The target is a BLUF domain-containing protein from Leisingera.

Target sequence: MHRLVITAKLAAGTTHQQIARFISQNRQPMQKGGATGMMIRSGGTVHIILEGPEAVMQATADAAASSGIFTSAKAAQTMPIRCRVFDGICLAYAKPEQLGAGMSRDVAMLTGLDVPPQALAA

Starting minibinder sequence: MSKRERKMQAILDKVEVLAYQFHKASKNGDRIAMGTLFVKLQKLAQKLDNKFGFDGDMAFLELMERIESQ

Structure prediction before any mutation:
Amino acid sequence: MHRLVITAKLAAGTTHQQIARFISQNRQPMQKGGATGMMIRSGGTVHIILEGPEAVMQATADAAASSGIFTSAKAAQTMPIRCRVFDGICLAYAKPEQLGAGMSRDVAMLTGLDVPPQALAA
Amino acid sequence: MSKRERKMQAILDKVEVLAYQFHKASKNGDRIAMGTLFVKLQKLAQKLDNKFGFDGDMAFLELMERIESQ
Repeated sequence: MHRLVITAKLAAGTTHQQIARFISQNRQPMQKGGATGMMIRSGGTVHIILEGPEAVMQATADAAASSGIFTSAKAAQTMPIRCRVFDGICLAYAKPEQLGAGMSRDVAMLTGLDVPPQALAA
Repeated sequence: MSKRERKMQAILDKVEVLAYQFHKASKNGDRIAMGTLFVKLQKLAQKLDNKFGFDGDMAFLELMERIESQ
């Protein structure tokens, strides 16, 4: 099982509706292929974190590059992983401040984003 | 309402309840609750799409914008 991180710039005027359509179009191929992942938006930059078989992740990356909602997309080399961060989630969309504990830490490590401090459960 | 529409609406009602709880957790800085609620919300959005062909991701985004504007 592998992970792929894509850093992309949103095209000017991209709406939430356009992003939601991209997610909806890619959910079924990801589910069928056993991939999970998330899109994290910080300003005009989006980080797409994918987990699963390399072929499925590459197909999703190609869809992002051809979607017209990004002006550029740069994928890091795929990395083998032992376990998923986004198990049960097929390409959710969030801002860094909407992430909870655990997920915030993993996203910060994978992307270099500055995410809010975690609240500790007592 | 039809039986199918009632089932879909029940999921949408649950999404709304959880979204308000998520908003409250966010305001209180409760990152543990935010994480739990976010996963539940994403699974319900996927269920709306898979079972009913309803755009659950759009519904959640629009709902959060509405809640945050109140």

Every structure and every shift in binding described here was predicted by computation, not measured.

The first candidate, Arg31→Thr with Leu61→Tyr, was predicted to bind more weakly than the starting design, which remained the incumbent. Binder Arg31, on helix 2, had hydrogen-bonded to the backbone of target Glu97 and Leu99, while binder Leu61, on helix 3, had rested against target Tyr93. The candidate could not be placed reliably on the target. Threonine may have lacked arginine's reach, but either change could have been responsible.

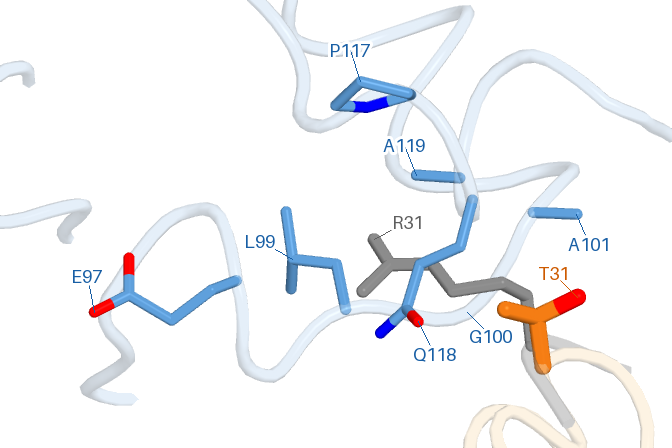
Arg31→Thr, with the old side chain gray, the new one orange, and target residues including Glu97, Leu99 and Ala101 blue. In every panel, a dashed line is a polar contact in that particular model; the text counts only contacts that most of the models share.

With Ile32→Val and Phe38→Ile built in, the binder was expected to be a looser partner. Binder Ile32 had only grazed target Ala101, whereas binder Phe38 had nestled among target Met38, Ala92, Ala94 and Met103. No dependable arrangement emerged, though a smaller, branched side chain might have underfilled that hydrophobic patch.

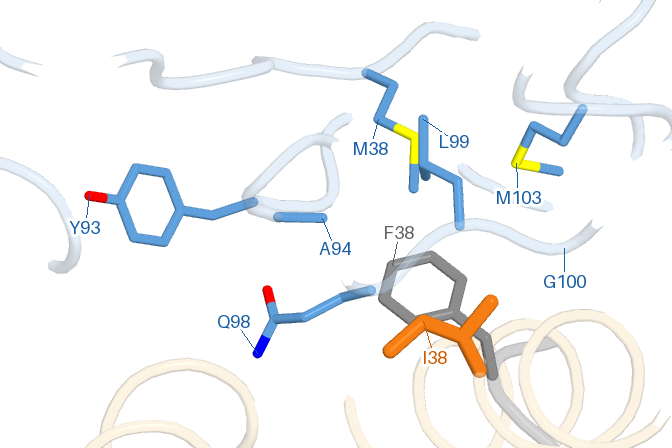
Phe38→Ile beside target Met38, Ala94 and Met103.

Given Phe38→Trp alone, predicted binding dropped. Tryptophan offered the same patch a larger aromatic ring, but the binder's placement was uncertain, leaving no new contacts to explain the loss.

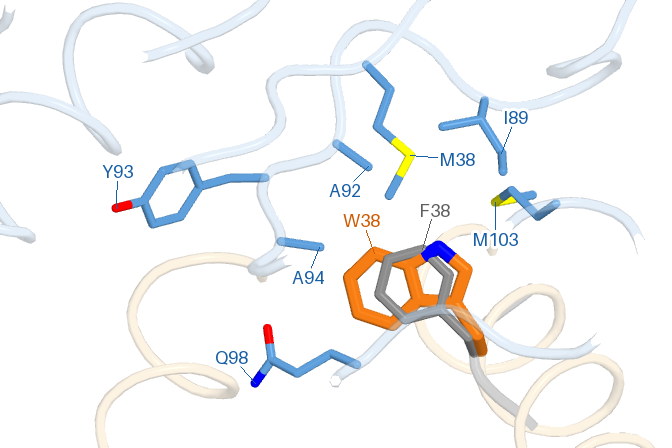
Phe38→Trp, overlaid on the earlier design's pose, near target Met38, Ala92 and Met103.

The candidate carrying Gly35→Glu and Asp49→Lys was predicted to bind less well than the incumbent. Binder Gly35 had brushed target Gly100, and binder Asp49 had formed a salt bridge with target Arg27. Lysine may have repelled that arginine, or glutamate crowded the target loop; the model was too uncertain to tell.

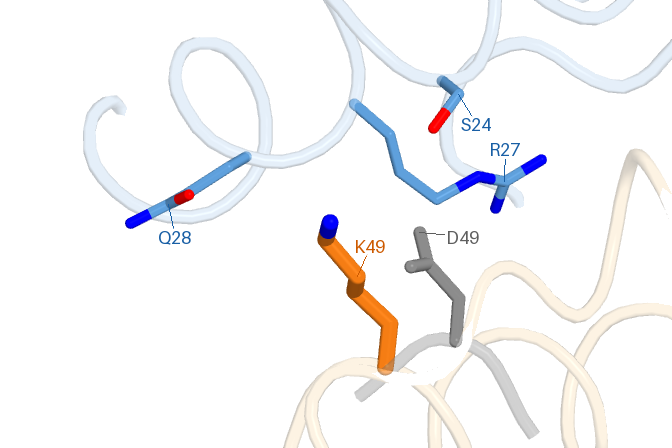
Asp49→Lys beside target Ser24, Arg27 and Gln28.

Introducing Arg31→Tyr made the binder a looser partner in the prediction, with no trustworthy placement. A rigid, neutral ring probably could not reproduce the hydrogen bonds that flexible, charged arginine had donated to the target backbone.

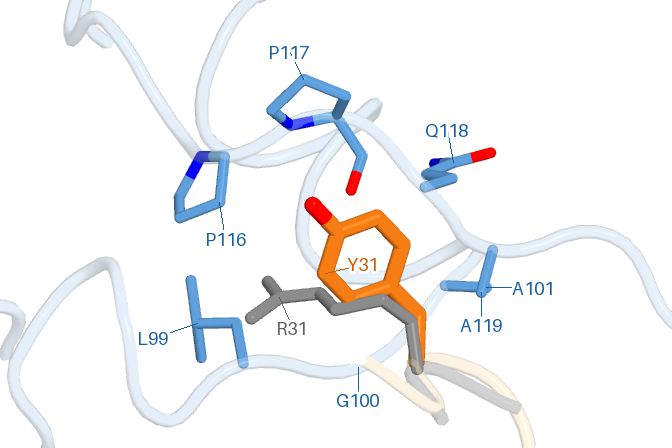
Arg31→Tyr, overlaid on the earlier design's pose, near target Leu99, Ala101 and Gln118.

With Arg31→Ser and Ile32→Leu, computed binding fell, and the complex was again unresolved. Leucine was a mild substitution at a marginal contact, so losing the long arginine was the likelier cause, although the two were not separated.

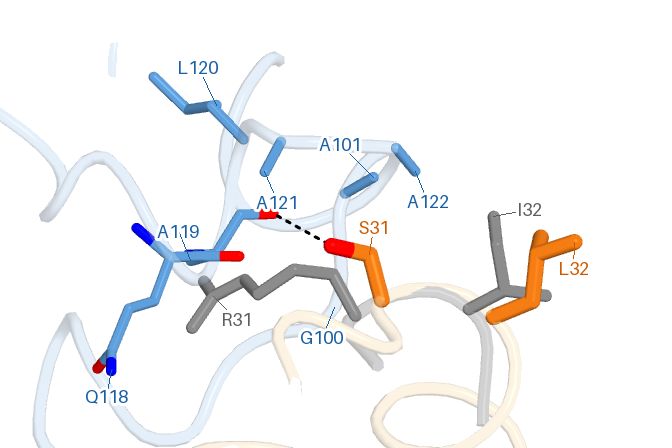
Arg31→Ser and Ile32→Leu near target Gly100, Ala101 and Gln118.

The Ile32→Val and Asp57→Asn candidate was expected to bind about as well as the incumbent, and was not kept. Binder Val32 made no lasting contact. Binder Asp57 had formed a salt bridge with target Arg27, whereas the neutral asparagine only skimmed target Ile23, Arg27, Leu91 and Tyr93. That bridge therefore seemed dispensable, though new packing elsewhere, including binder Gln46 against target Cys90, may have compensated.

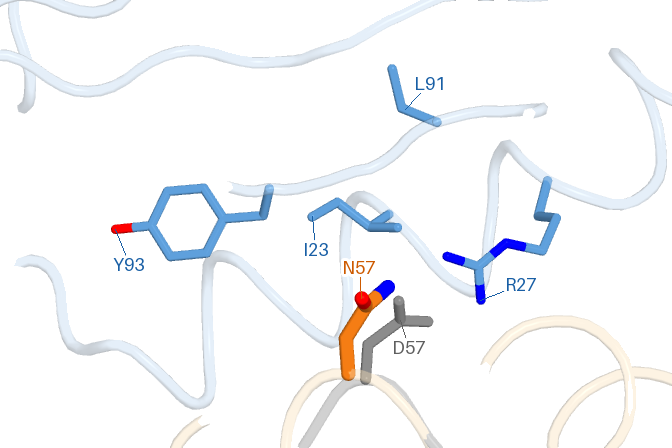
Asp57→Asn among target Ile23, Arg27, Leu91 and Tyr93.

With Phe22→Tyr and Lys43→Phe engineered in, the binder was predicted to be a far tighter partner, and it became the incumbent. On helix 1, binder Tyr22 kept phenylalanine's packing against target Gln98 and added a hydrogen bond to that residue's backbone, as its extra hydroxyl allowed. Binder Phe43 lay against target Gly88, which lysine had scarcely reached; glycine leaves the backbone exposed, which can suit a flat ring. Binder Phe38 also exchanged target Ala92 for Leu99. Neither change could be credited alone.

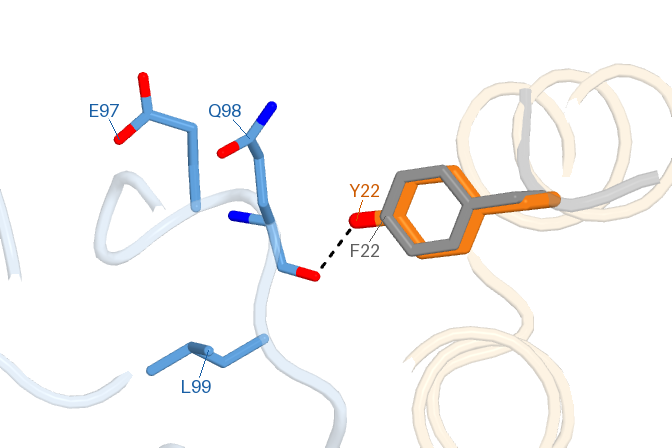
Phe22→Tyr beside target Glu97, Gln98 and Leu99.

Given Asp57→Tyr, modelled binding rose, and this change was carried forward too. In the incumbent, binder Asp57 had touched target Ala20 and Ile23, hydrogen-bonded to the backbone of target Ser24 and paired with target Arg27. Tyrosine kept only the packing against Ala20 and Ile23, nonpolar residues that plausibly preferred a ring to a carboxylate, which is costly to strip of water. Elsewhere, binder Asp49 gained a hydrogen bond to target Ser24, and binder Glu65 lost its bond to target His16.

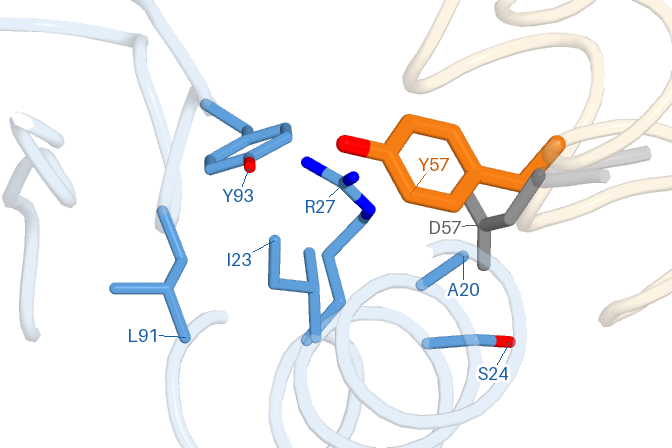
Asp57→Tyr beside target Ala20, Ile23, Ser24 and Arg27.

The Tyr57→Glu candidate was predicted to bind far more weakly than the incumbent. Glutamate still met target Ala20 and Ile23 and restored the salt bridge with target Arg27. However, binder Phe54 came away from target Ala20 and Arg21, and binder Arg31 lost its backbone hydrogen bond with target Ala101. The charge pair apparently could not repay the loss of the ring and those contacts.

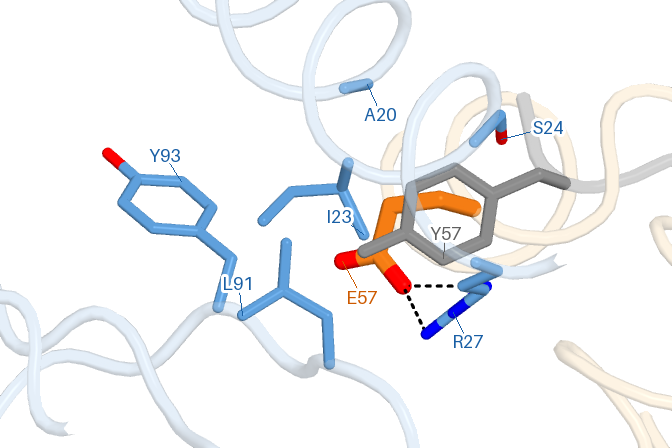
Tyr57→Glu beside target Ala20, Ile23 and Arg27.

Adding Asp30→Glu and Phe38→Trp left the binder an essentially unchanged partner in the model, so the incumbent stayed. Binder position 30, in a loop, had no persistent contact either way. Binder Trp38 retained target Met38, Ala94 and Leu99 while trading Met103 for Ala92. Tryptophan had lowered predicted binding in the starting design, so tolerance for it seemed to depend on the surrounding sequence.

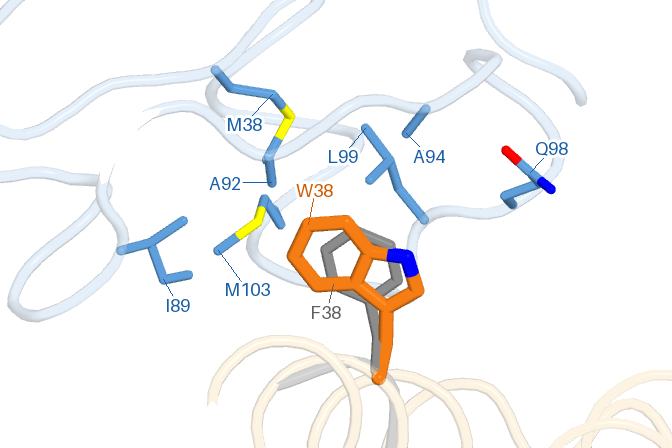
Phe38→Trp among target Met38, Ala92, Ala94 and Leu99.

With Leu61→Phe, predicted binding dropped steeply. Binder Leu61 had by now only a glancing contact with target Ala20, whereas phenylalanine pressed against target His16 and Tyr93. These added contacts did not explain the loss.

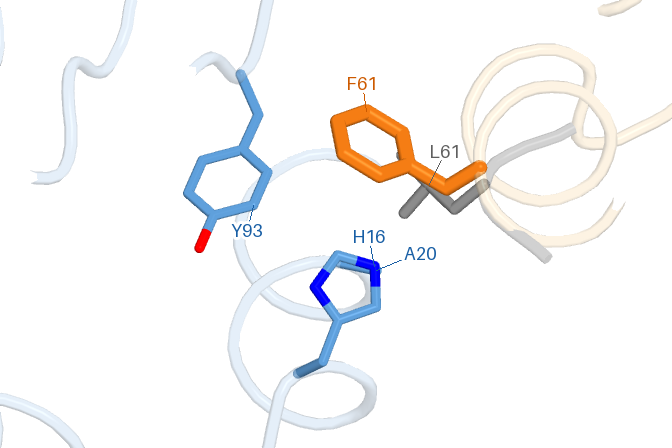
Leu61→Phe near target His16, Ala20 and Tyr93.

The Met58→Asp candidate was expected to bind much more weakly than the incumbent. Binder Met58 had lain along target Gln17 and Ala20, and no reliable complex was obtained without it. Short, charged aspartate was probably a poor substitute for a flexible, nonpolar chain against that helix.

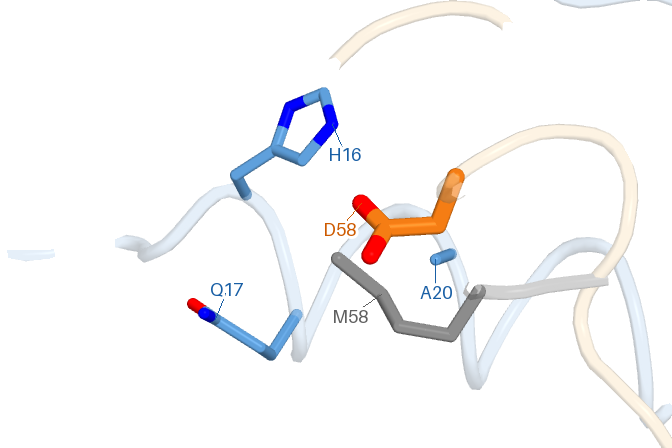
Met58→Asp, overlaid on the earlier design's pose, near target His16, Gln17 and Ala20.

Building in Phe54→Lys and Leu61→Tyr gave a partner predicted to be looser. Binder Phe54 had covered target Ala20 and Arg21, but lysine hardly met target Arg21 and Ser24, perhaps because like charges repelled. Binder Tyr61 leaned on target His16 and Tyr93 and hydrogen-bonded to the histidine, yet a ring at this position had already proved costly, so either change might have contributed.

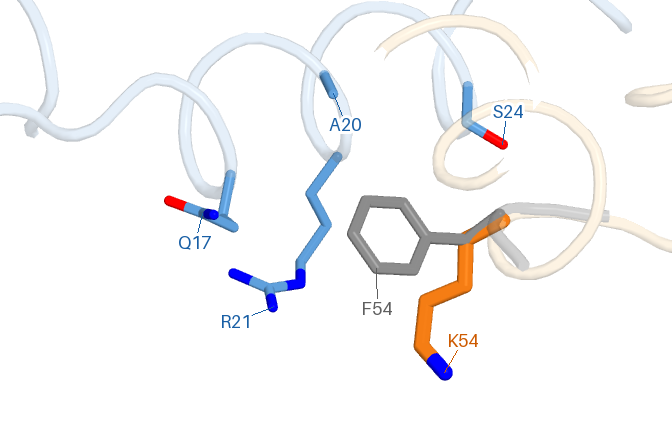
Phe54→Lys beside target Ala20, Arg21 and Ser24.

Given Gly35→Met and Tyr57→Lys, computed binding fell sharply, and the binder sat differently on the target. Binder residue 57 left target Ala20 and Ile23 for Met109 and Leu110, while binder residue 35 grazed target Val115 instead of Gly100. Bulk in place of glycine, or positive charge near target Arg27, may have disfavored the original arrangement.

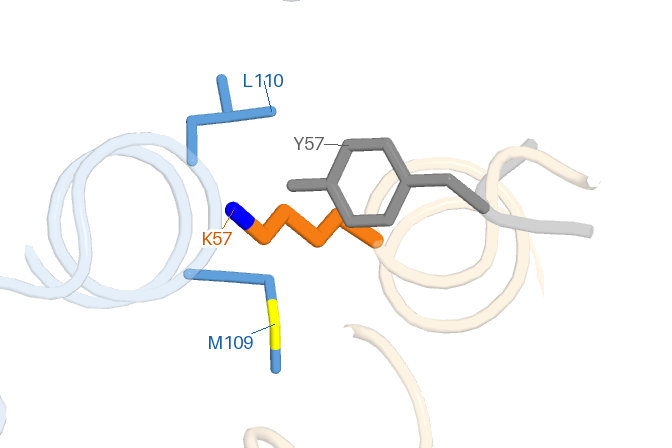
Tyr57→Lys near target Met109 and Leu110, with the old binder overlaid on the new pose.

The Met34→Leu and Phe54→Tyr candidate was predicted to bind on par with the incumbent, which was retained. Binder Met34 had rested on target Gln98, whereas leucine only skirted target Glu97 through Gly100. Binder Tyr54 preserved the packing against target Ala20 and Arg21 and added a hydrogen bond from its own backbone to target Ser24. Both changes may have been neutral, or their effects may have cancelled.

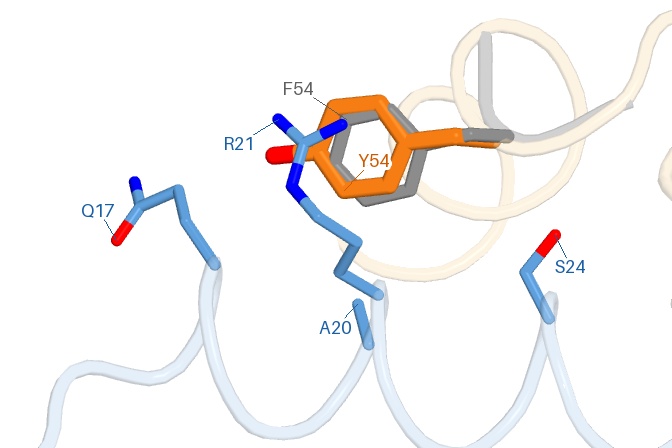
Phe54→Tyr beside target Ala20, Arg21 and Ser24.

With Arg31→Lys introduced, the binder was expected to be much the same partner, and the change was not adopted. Lysine lost arginine's hydrogen bonds to target Leu99 and Ser104 but kept the packing and backbone hydrogen bond with target Ala101. Length and positive charge thus seemed more important than those particular lost bonds.

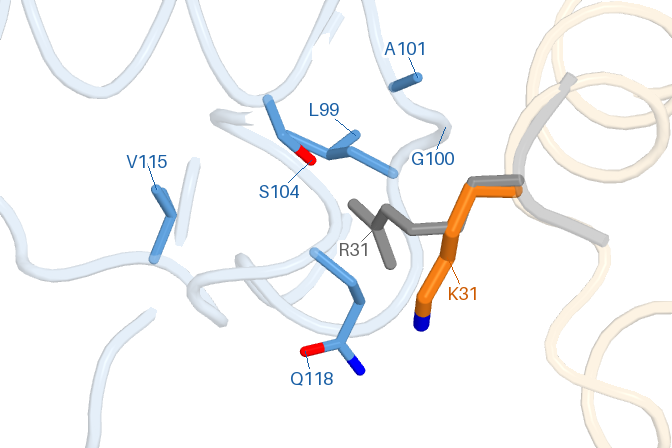
Arg31→Lys beside target Leu99, Ala101 and Ser104.

Given Arg31→Ile, modelled binding dropped greatly. Binder Arg31 had engaged target Leu99, Ala101 and Ser104, whereas the isoleucine candidate found no convincing placement. Its branched, uncharged side chain presumably lacked what arginine and lysine shared.

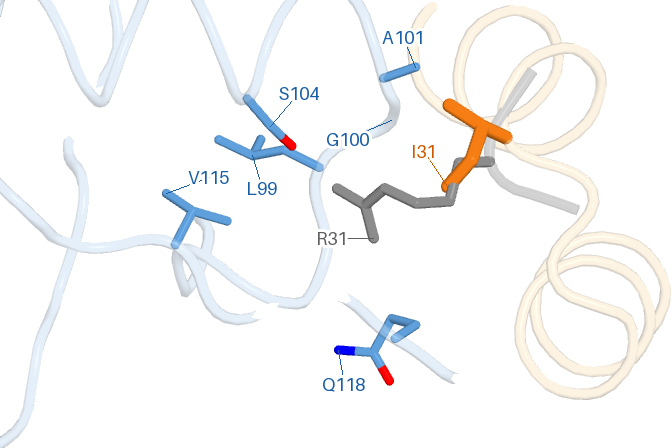
Arg31→Ile, overlaid on the earlier design's pose, near target Leu99, Ala101 and Ser104.

The best design carried Phe22→Tyr, Lys43→Phe and Asp57→Tyr. It was predicted to bind far better than the starting design, through a confidently modelled interface.

Final sequence: MSKRERKMQAILDKVEVLAYQYHKASKNGDRIAMGTLFVKLQFLAQKLDNKFGFDGYMAFLELMERIESQ

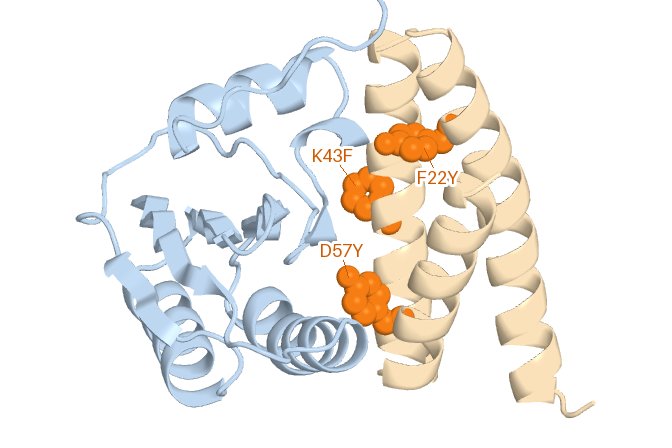
The final complex, with the target pale blue, the binder pale orange, and binder Tyr22, Phe43 and Tyr57 as orange spheres.

The predictions favored a long, positive side chain at binder position 31, beside target Ala101, and phenylalanine at 38, against the hydrophobic patch around target Met38. They favored binder Tyr22 and Phe43 as a pair, against target Gln98 and Gly88. Along the target helix around Ala20, they preferred a binder with an aromatic ring at 54, tyrosine at 57 and methionine at 58. Binder Gln46, which bonded to the backbone of target Gly88 and Cys90, and binder Asp49, which paired with target Arg27, supplied polar contacts, though neither was tested alone.

In the binder, the predictions argued against short or uncharged residues at 31, acidic residues at 57 or 58, and aromatic rings at 61. Lysine at 49, 54 or 57 and larger residues in place of Gly35 also looked unfavorable, but that evidence came only from paired changes.